The surface to be covered on this target, an HMA2 domain-containing protein from Bacillaceae, runs from a helix near the N-terminus across the neighbouring strands and loops. A 74-residue helical minibinder lies against it with its second and third helices.

Target sequence: MLGKITEMIFVKNIEKKLKKYDIKMVHFVPGRIRLQSSRWIKNGDLIERIIDELNTQPFVFSVNFTEITGSVVITYDANHVTENHELESWFQILEQVYTTEFLQ

Starting binder: SEEEAREAAEEQAEVIERLIERLEAMYEEQGNEEGLQLVAFIQEQFQAIQADDNPEEVQEDLDAFEAFIRRLLQ

This is the structural model for those sequences.
């Protein structure tokens, strides 16, 4: 579908921006994203705030953190998140928390 | 067990490889250039998933990946 291709290109752009923060996008399909960072291993304080903020976002079903791998899985309603707006908002949340708490 | 998860992931990866081939063939037959770009993205994601060290996370990600590809084949 045409919207899926546009979303994938936008996601690739987000992936490049996340590299500045040592965050990898390990997996993406509409409805499920896995992010990973070695900095999240044994660092629950930072990632907990990010998880809390993402869980308040519209159309997010769950945000699950795996401490031993430093990975976060976000599941969401792909039928409602077909535009770049929500994905960009989630990236901005990550960026804001990181610059305030992690990279200072 | 880790060994069971790793073996299951390898079997699933073989299934997904065949599904990707079917998807590519479908888009080629249709002349769907945008679909072929999606296949290229899918192949990149498939390799990234398999590079993960944790076999349980690989299996979870492959499950979601397979479901997505099967929806595209419908």
């Amino acid at each position: 579908m045409l919207g899926k291709i546009t979303e994938m290109i936008f996601v690739k752009n987000i992936e490049k921006k996340l590299k500045k923060y040592d965050i990898k996008m390990v997996h993406f399909v509409p409805g499920r994203i896995r992010l990973q960072s070695s900095r999240w291993i044994k660092n629950g304080d930072l990632i907990e705030r990010i998880i809390d903020e993402l869980n308040t976002q519209p159309f997010v079903f769950s945000v699950n953190f795996t401490e031993i791998t430093g990975s976060v899985v976000i599941t969401y309603d792909a039928n409602h998140v077909t535009e770049n707006h929500e994905l960009e908002s989630w990236f901005q949340i990550l960026e804001q928390v990181y610059t305030t708490e992690f990279l200072q | 067990s880790e060994e069971e998860a790793r073996e299951a992931a390898e079997e699933q990866a073989e299934v997904i490889e065949r599904l990707i081939e079917r998807l590519e063939a479908m888009y080629e037959e249709q002349g769907n250039e945008e679909g072929l770009q999606l296949v290229a993205f899918i192949q990149e994601q498939f390799q990234a998933i398999q590079a993960d060290d944790n076999p349980e996370e690989v299996q979870e990600d492959l499950d979601a990946f397979e479901a997505f590809i099967r929806r595209l084949l419908q």

All structures and effects on binding described here are a prediction model's estimates, not measurements. Each round mutates the template, the best design so far, and a variant replaces the template only if it is predicted to bind better.

The thing to know about I69V, in round 1, is that it is predicted to leave the interaction with the target alone. Neither isoleucine nor valine at this position in the binder's third helix keeps a steady contact with the target, so removing a methyl group changes little at the interface.

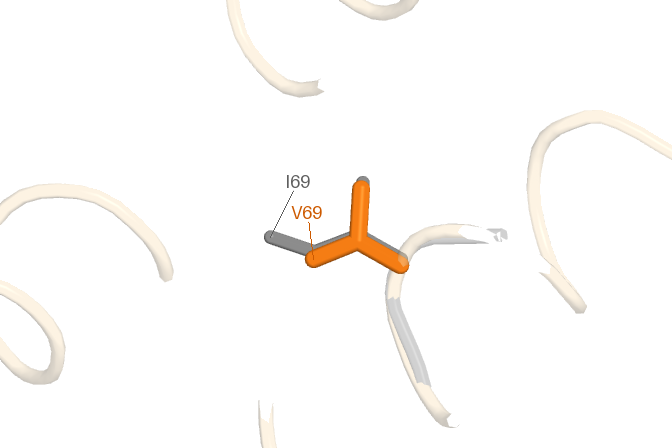
The I69V site, with no target residue near enough to draw; close-ups show the old side chain in gray, the new one in orange and target residues in blue. Here and below, any dashes link polar atoms that lie close in one sampled model; the discussion ignores those that don't recur across predictions.

Under F41E, in round 2, the computed affinity moves downward. Phe41, in the binder's second helix, rests against the target's Met8, Lys12 and Phe28. Glutamate still reaches Met8 and forms a salt bridge with Lys12, but it loses Phe28, and binder Glu34 leaves target Leu2. The new charge pair apparently cannot repay the loss of a ring in largely nonpolar surroundings.

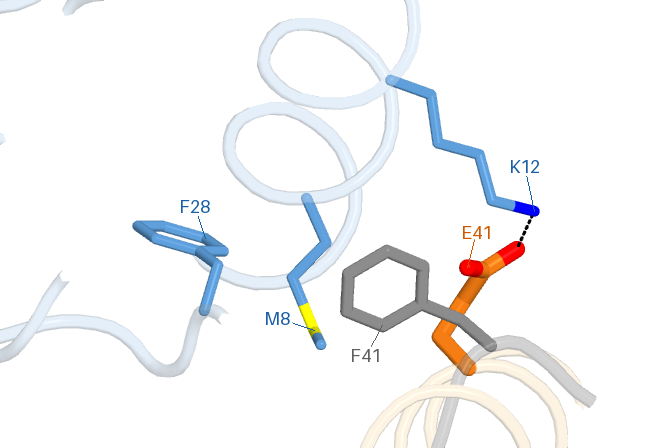
F41E, with target Met8, Lys12 and Phe28.

Round 3 brings E57D, probably a looser binder than the template. From the third helix, Glu57 lies against the target's Arg34 and Thr69, forms a salt bridge with Arg34, and hydrogen-bonds to Thr69 and Ser71. Aspartate, one methylene shorter, pairs with Arg32 and Arg34 but gives up those hydrogen bonds. Nearby, binder Glu56 gains a hydrogen bond to target Thr66, while binder Glu60 loses its salt bridge to Arg34. Reach seems to matter here as well as charge.

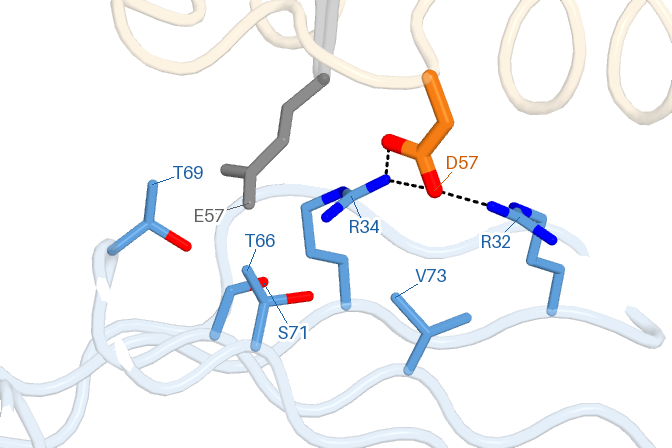
E57D, with target residues including Arg32, Arg34, Thr69 and Ser71.

With D61T, in round 4, predicted binding is worse. Binder Asp61, a helical turn beyond Glu57, sits against the target's His27 and forms salt bridges with Arg32 and Arg34. With threonine, the model cannot place the binder reliably, so no new contacts can be read. Removing a negative charge from beside these arginines is the likely cause.

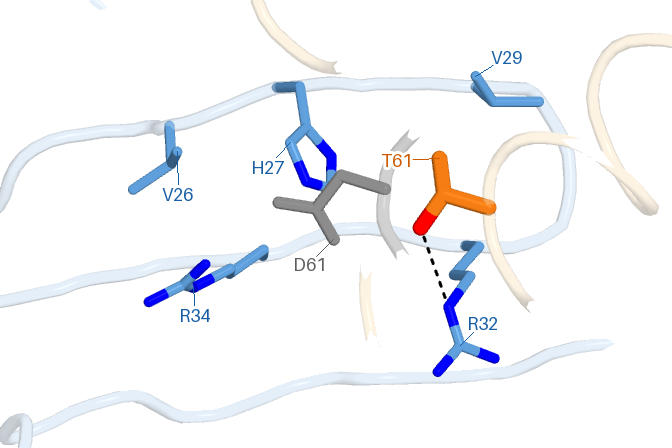
D61T, with target residues including His27, Arg32 and Arg34.

In round 5, F68Y is predicted to strengthen the interaction. Tyrosine keeps the aromatic ring at this third-helix position and touches the same target residues as before: Met8, Val29 and Pro30. Elsewhere, binder Gln37 meets target Ile5, and binder Arg71 and Leu72 reach target Leu2 as Glu34 leaves it. The added hydroxyl has no evident partner, so the local contacts do not explain the gain. This variant becomes the template.

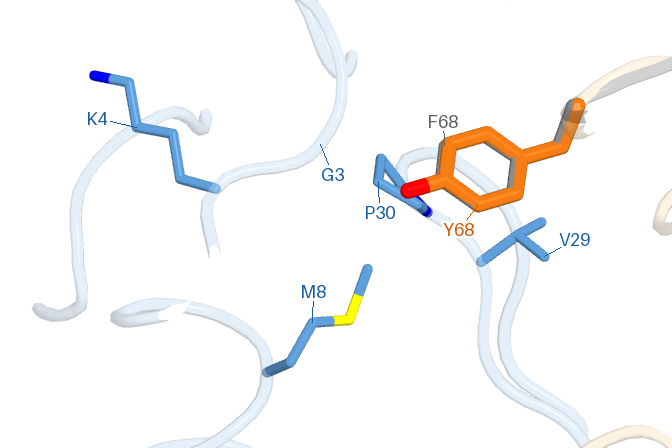
F68Y, with target residues including Met8, Val29 and Pro30.

Under Q37M, in round 6, the modelled affinity hardly moves. Glutamine and methionine both lean from the binder's second helix onto the target's Ile5. Making this contact more hydrophobic brings no evident benefit, and Gln37 stays.

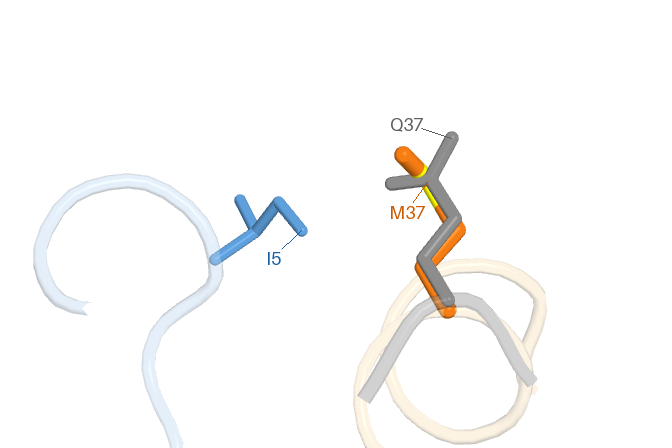
Q37M, with target Ile5.

Round 7 tries F41L, which is probably indistinguishable from the template in binding. Binder Phe41 here contacts the target's Met8 and Phe28, whereas leucine contacts Met8 and Ile5. Binder Arg71 and Leu72 also let go of target Leu2. Set beside the glutamate result, this suggests that the site needs nonpolar bulk but not necessarily a ring.

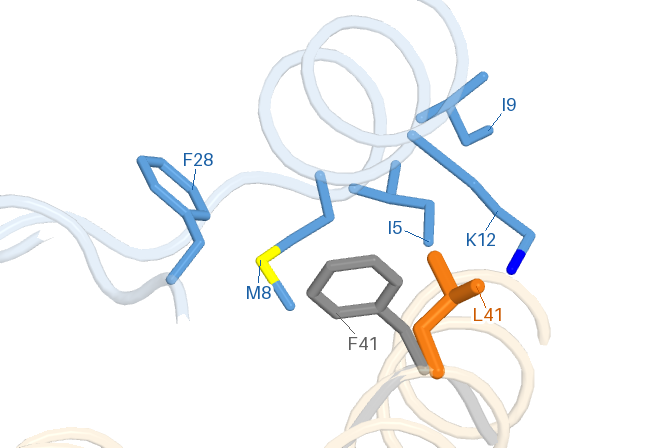
F41L, with target residues including Ile5, Met8 and Phe28.

With L38I, in round 8, predicted binding is essentially unaffected. Leu38, in the binder's second helix, rests on target Met8. Its isomer keeps that contact and adds target Gly3, while binder Ala64 comes against target Arg32. A longer list of contacts need not mean a better design.

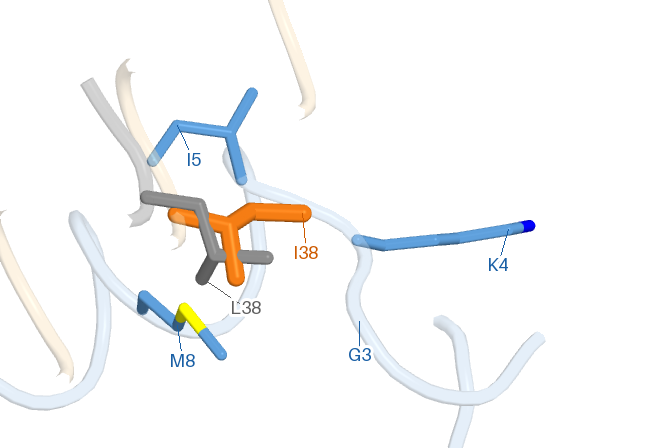
L38I, with target Gly3, Lys4, Ile5 and Met8.

What matters about A48V, in round 9, is that it is expected to leave the interaction much as it was. Ala48, late in the binder's second helix, only grazes the target's Val26. Valine makes fuller contact, a reasonable nonpolar match but apparently too small a change to count. The template keeps alanine.

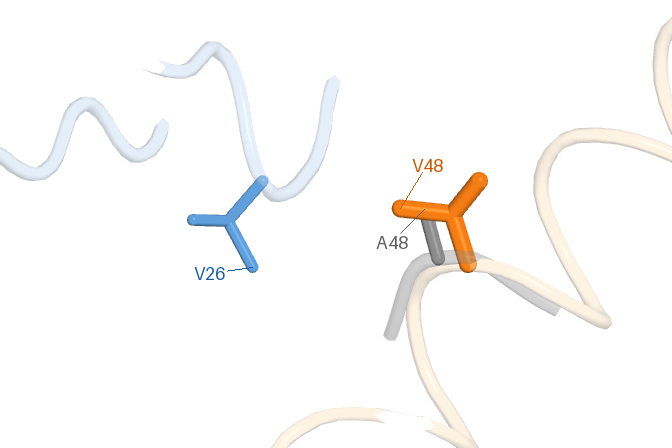
A48V, with target Val26.

Under D61S, in round 10, the computed affinity falls sharply. Serine only brushes the target's His27 and Arg32, and the salt bridges made by Asp61 are gone. The binder shifts: its Asp52 now engages target His27 and Arg34, while its Asn54 leaves target Thr69 and its Glu57 loses the bonds to Arg34 and Thr69. Together with the threonine result, this suggests that the carboxylate at position 61 holds the binder in register in a way a hydroxyl cannot.

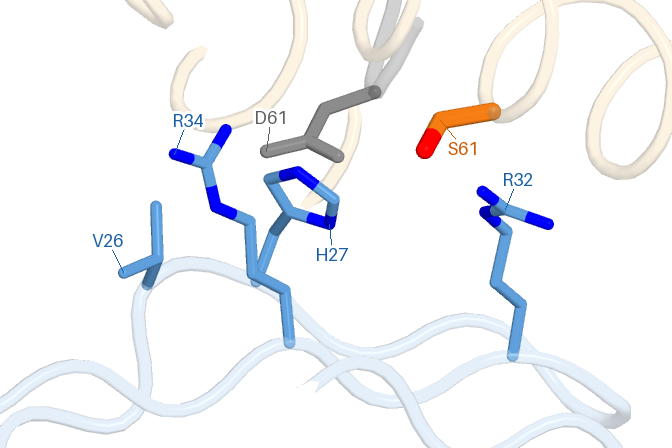
D61S, with target Val26, His27, Arg32 and Arg34.

Round 11 brings D52T, probably no tighter or looser than the template. Position 52 lies in the loop between the binder's second and third helices, and either side chain merely skims the target's Val26. Unlike Asp61, this aspartate has no salt bridge to lose in the current template.

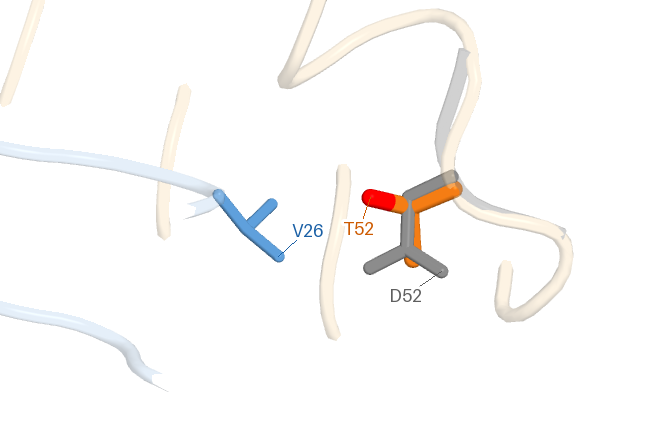
D52T, with target Val26.

With Q45E, in round 12, modelled binding is about the same. From the binder's second helix, Gln45 hydrogen-bonds to the backbone of target Phe28. Glutamate trades that bond for a salt bridge with target Lys12, but also brings its charge near target Glu15. Binder Phe41 meanwhile exchanges Phe28 for Ile5. The gains and losses plausibly cancel.

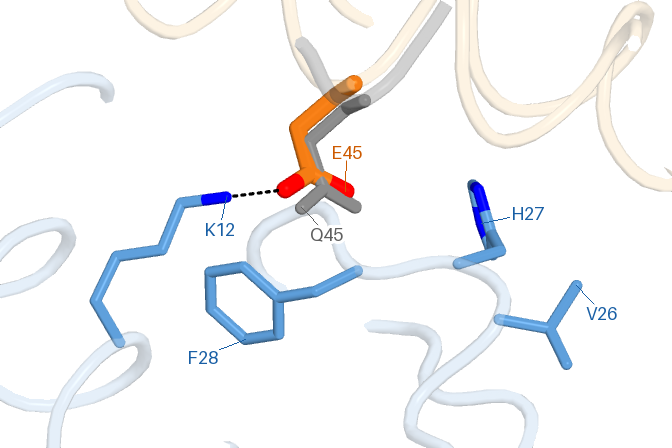
Q45E, with target residues including Lys12 and Phe28.

Round 13 combines E57I and Y68R, which together are predicted to weaken the interaction greatly. No reliable binding position emerges. Isoleucine cannot make the bonds from binder Glu57 to the target's Arg34, Thr69 and Ser71, and arginine puts a charge where binder Tyr68 met the nonpolar Met8, Val29 and Pro30. Either could be harmful, and their effects cannot be separated.

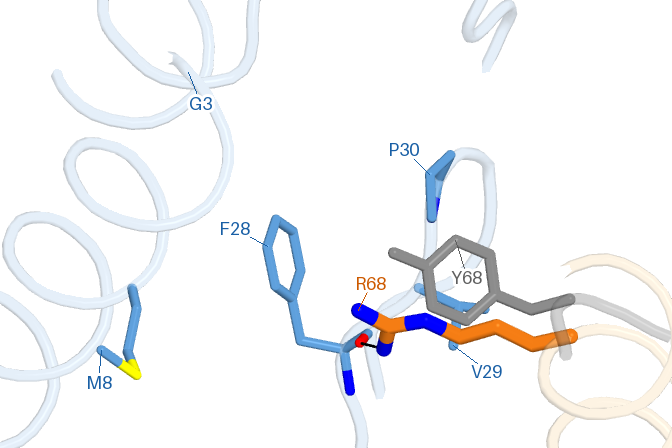
The Y68R site, with target residues including Met8, Val29 and Pro30.

Under F41Q and N54E together, in round 14, the expected affinity drops steeply. The model again finds no placement it trusts. Glutamine replaces the binder's ring beside target Met8 and Phe28 with a polar amide, while glutamate adds a charge to the binder loop where Asn54 touched target Thr69. The earlier results at position 41 cast suspicion on F41Q, but neither mutation is tested alone.

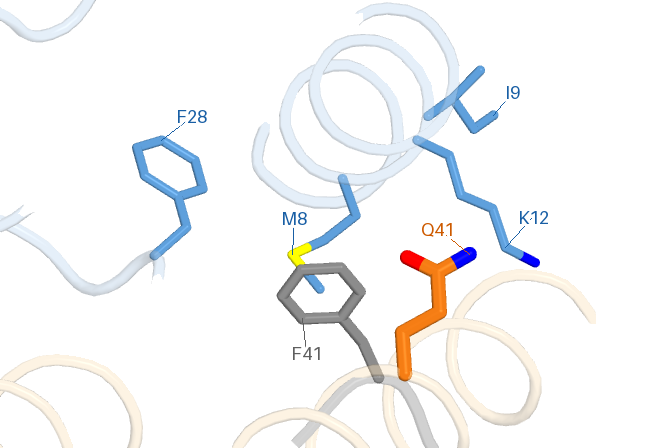
The F41Q site, with target Met8, Ile9, Lys12 and Phe28.

Round 15 tries F41S, probably a far looser binder than the template. The predicted complex is too uncertain to supply contacts. Serine is both small and polar, so it presumably leaves bare the target's Met8 and Phe28, which phenylalanine covered. Even glutamate, in the earlier template, could still reach Met8.

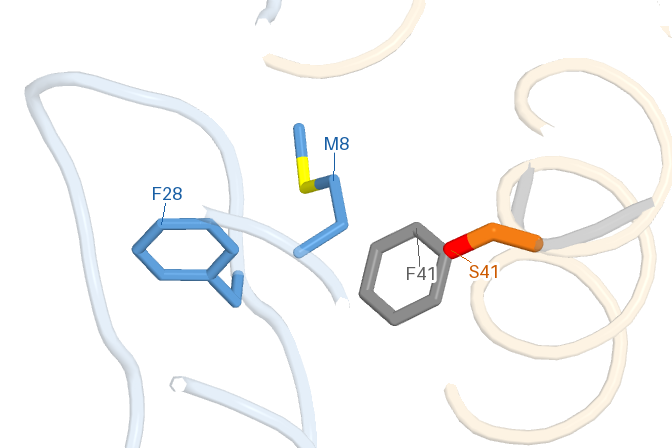
F41S laid onto the earlier design's pose, with target Met8 and Phe28.

With Q45R and A48I together, in round 16, predicted binding is better. Binder Arg45 gives up glutamine's hydrogen bond to target Phe28, forms a salt bridge with Glu15, and lies along Met25 while hydrogen-bonding to its backbone. Binder Ile48 settles against target Val26, which alanine scarcely reached. Elsewhere, binder Asp52 gains a salt bridge with target Arg34 as Glu60 loses its own and Asp61 lies less closely against that arginine, and binder Arg71 leaves target Leu2.

A positive charge suits the neighbourhood of Glu15, and a branched hydrocarbon suits Val26. The neutral A48V result hints that arginine matters more, but isoleucine is larger than valine, so the credit stays with the pair. Both enter the template.

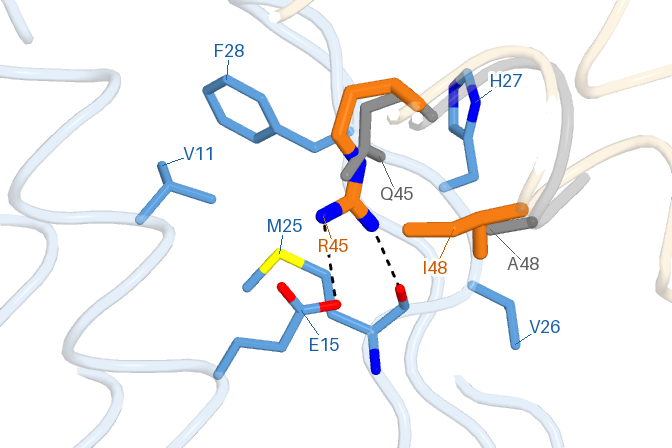
Q45R and A48I, with target residues including Glu15, Met25 and Val26.

The thing to know about I49T, in round 17, is that it is predicted to strengthen the interaction. In this template, Ile49 of the binder's second helix makes only glancing contact with the target's Val26 and His27. Threonine keeps a branched shape and hydrogen-bonds to the backbone of Val26, while binder Asp52 moves closer against the same residue. A hydroxyl that satisfies a strand's backbone seems more useful here than a loosely fitting hydrocarbon. Thr49 joins the template.

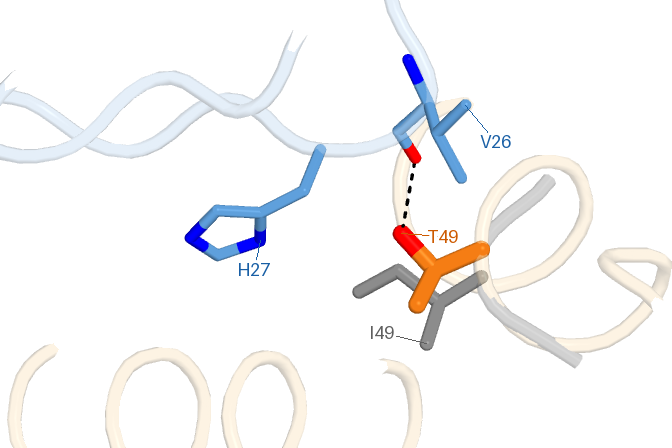
I49T, with target Val26 and His27.

Under F41W, in round 18, the computed affinity stays about where it is. Binder Phe41 now touches the target's Met8, Val11, Lys12 and Phe28, and tryptophan keeps all of these except Lys12. The site appears to accept a larger ring without rewarding it, so phenylalanine remains.

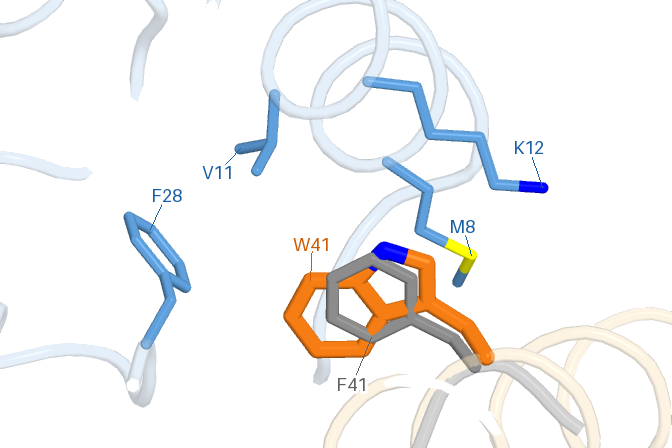
F41W, with target Met8, Val11, Lys12 and Phe28.

The best design overall carries Q45R, A48I, I49T and F68Y. It is predicted to bind far better than the starting binder, and its interface is modelled with confidence.

Final binder: SEEEAREAAEEQAEVIERLIERLEAMYEEQGNEEGLQLVAFIQERFQITQADDNPEEVQEDLDAFEAYIRRLLQ

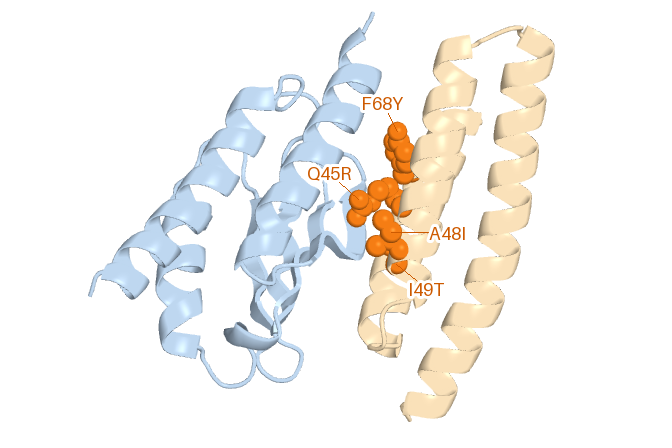
The whole final complex, with the target in pale blue, the binder in pale orange and the side chains that differ from the start as orange spheres.

For this target, the predictions favor a binder that covers a nonpolar patch and brings acidic side chains to the arginines nearby. Binder position 41 needs a large hydrophobic residue against the target's Met8 and its neighbours: phenylalanine, leucine or tryptophan serves, whereas serine and glutamate fare worse. Tyrosine is preferred to phenylalanine at binder position 68, beside target Val29 and Pro30. On the charged side, the models favor binder Asp61 facing target Arg32 and Arg34, and the full length of binder Glu57 reaching Arg34, Thr69 and Ser71. Shortening Glu57, or swapping Asp61 for serine or threonine, is best avoided.

Between these regions, the predictions favor binder Arg45 and Ile48 as a pair, meeting target Glu15, Met25 and Val26, with binder Thr49 bonding to the Val26 backbone. The substitutions tried at binder positions 37, 38, 52 and 69 make little computed difference. The combinations E57I with Y68R and F41Q with N54E, each of which discards the favored chemistry at a central position, are expected to cost a great deal.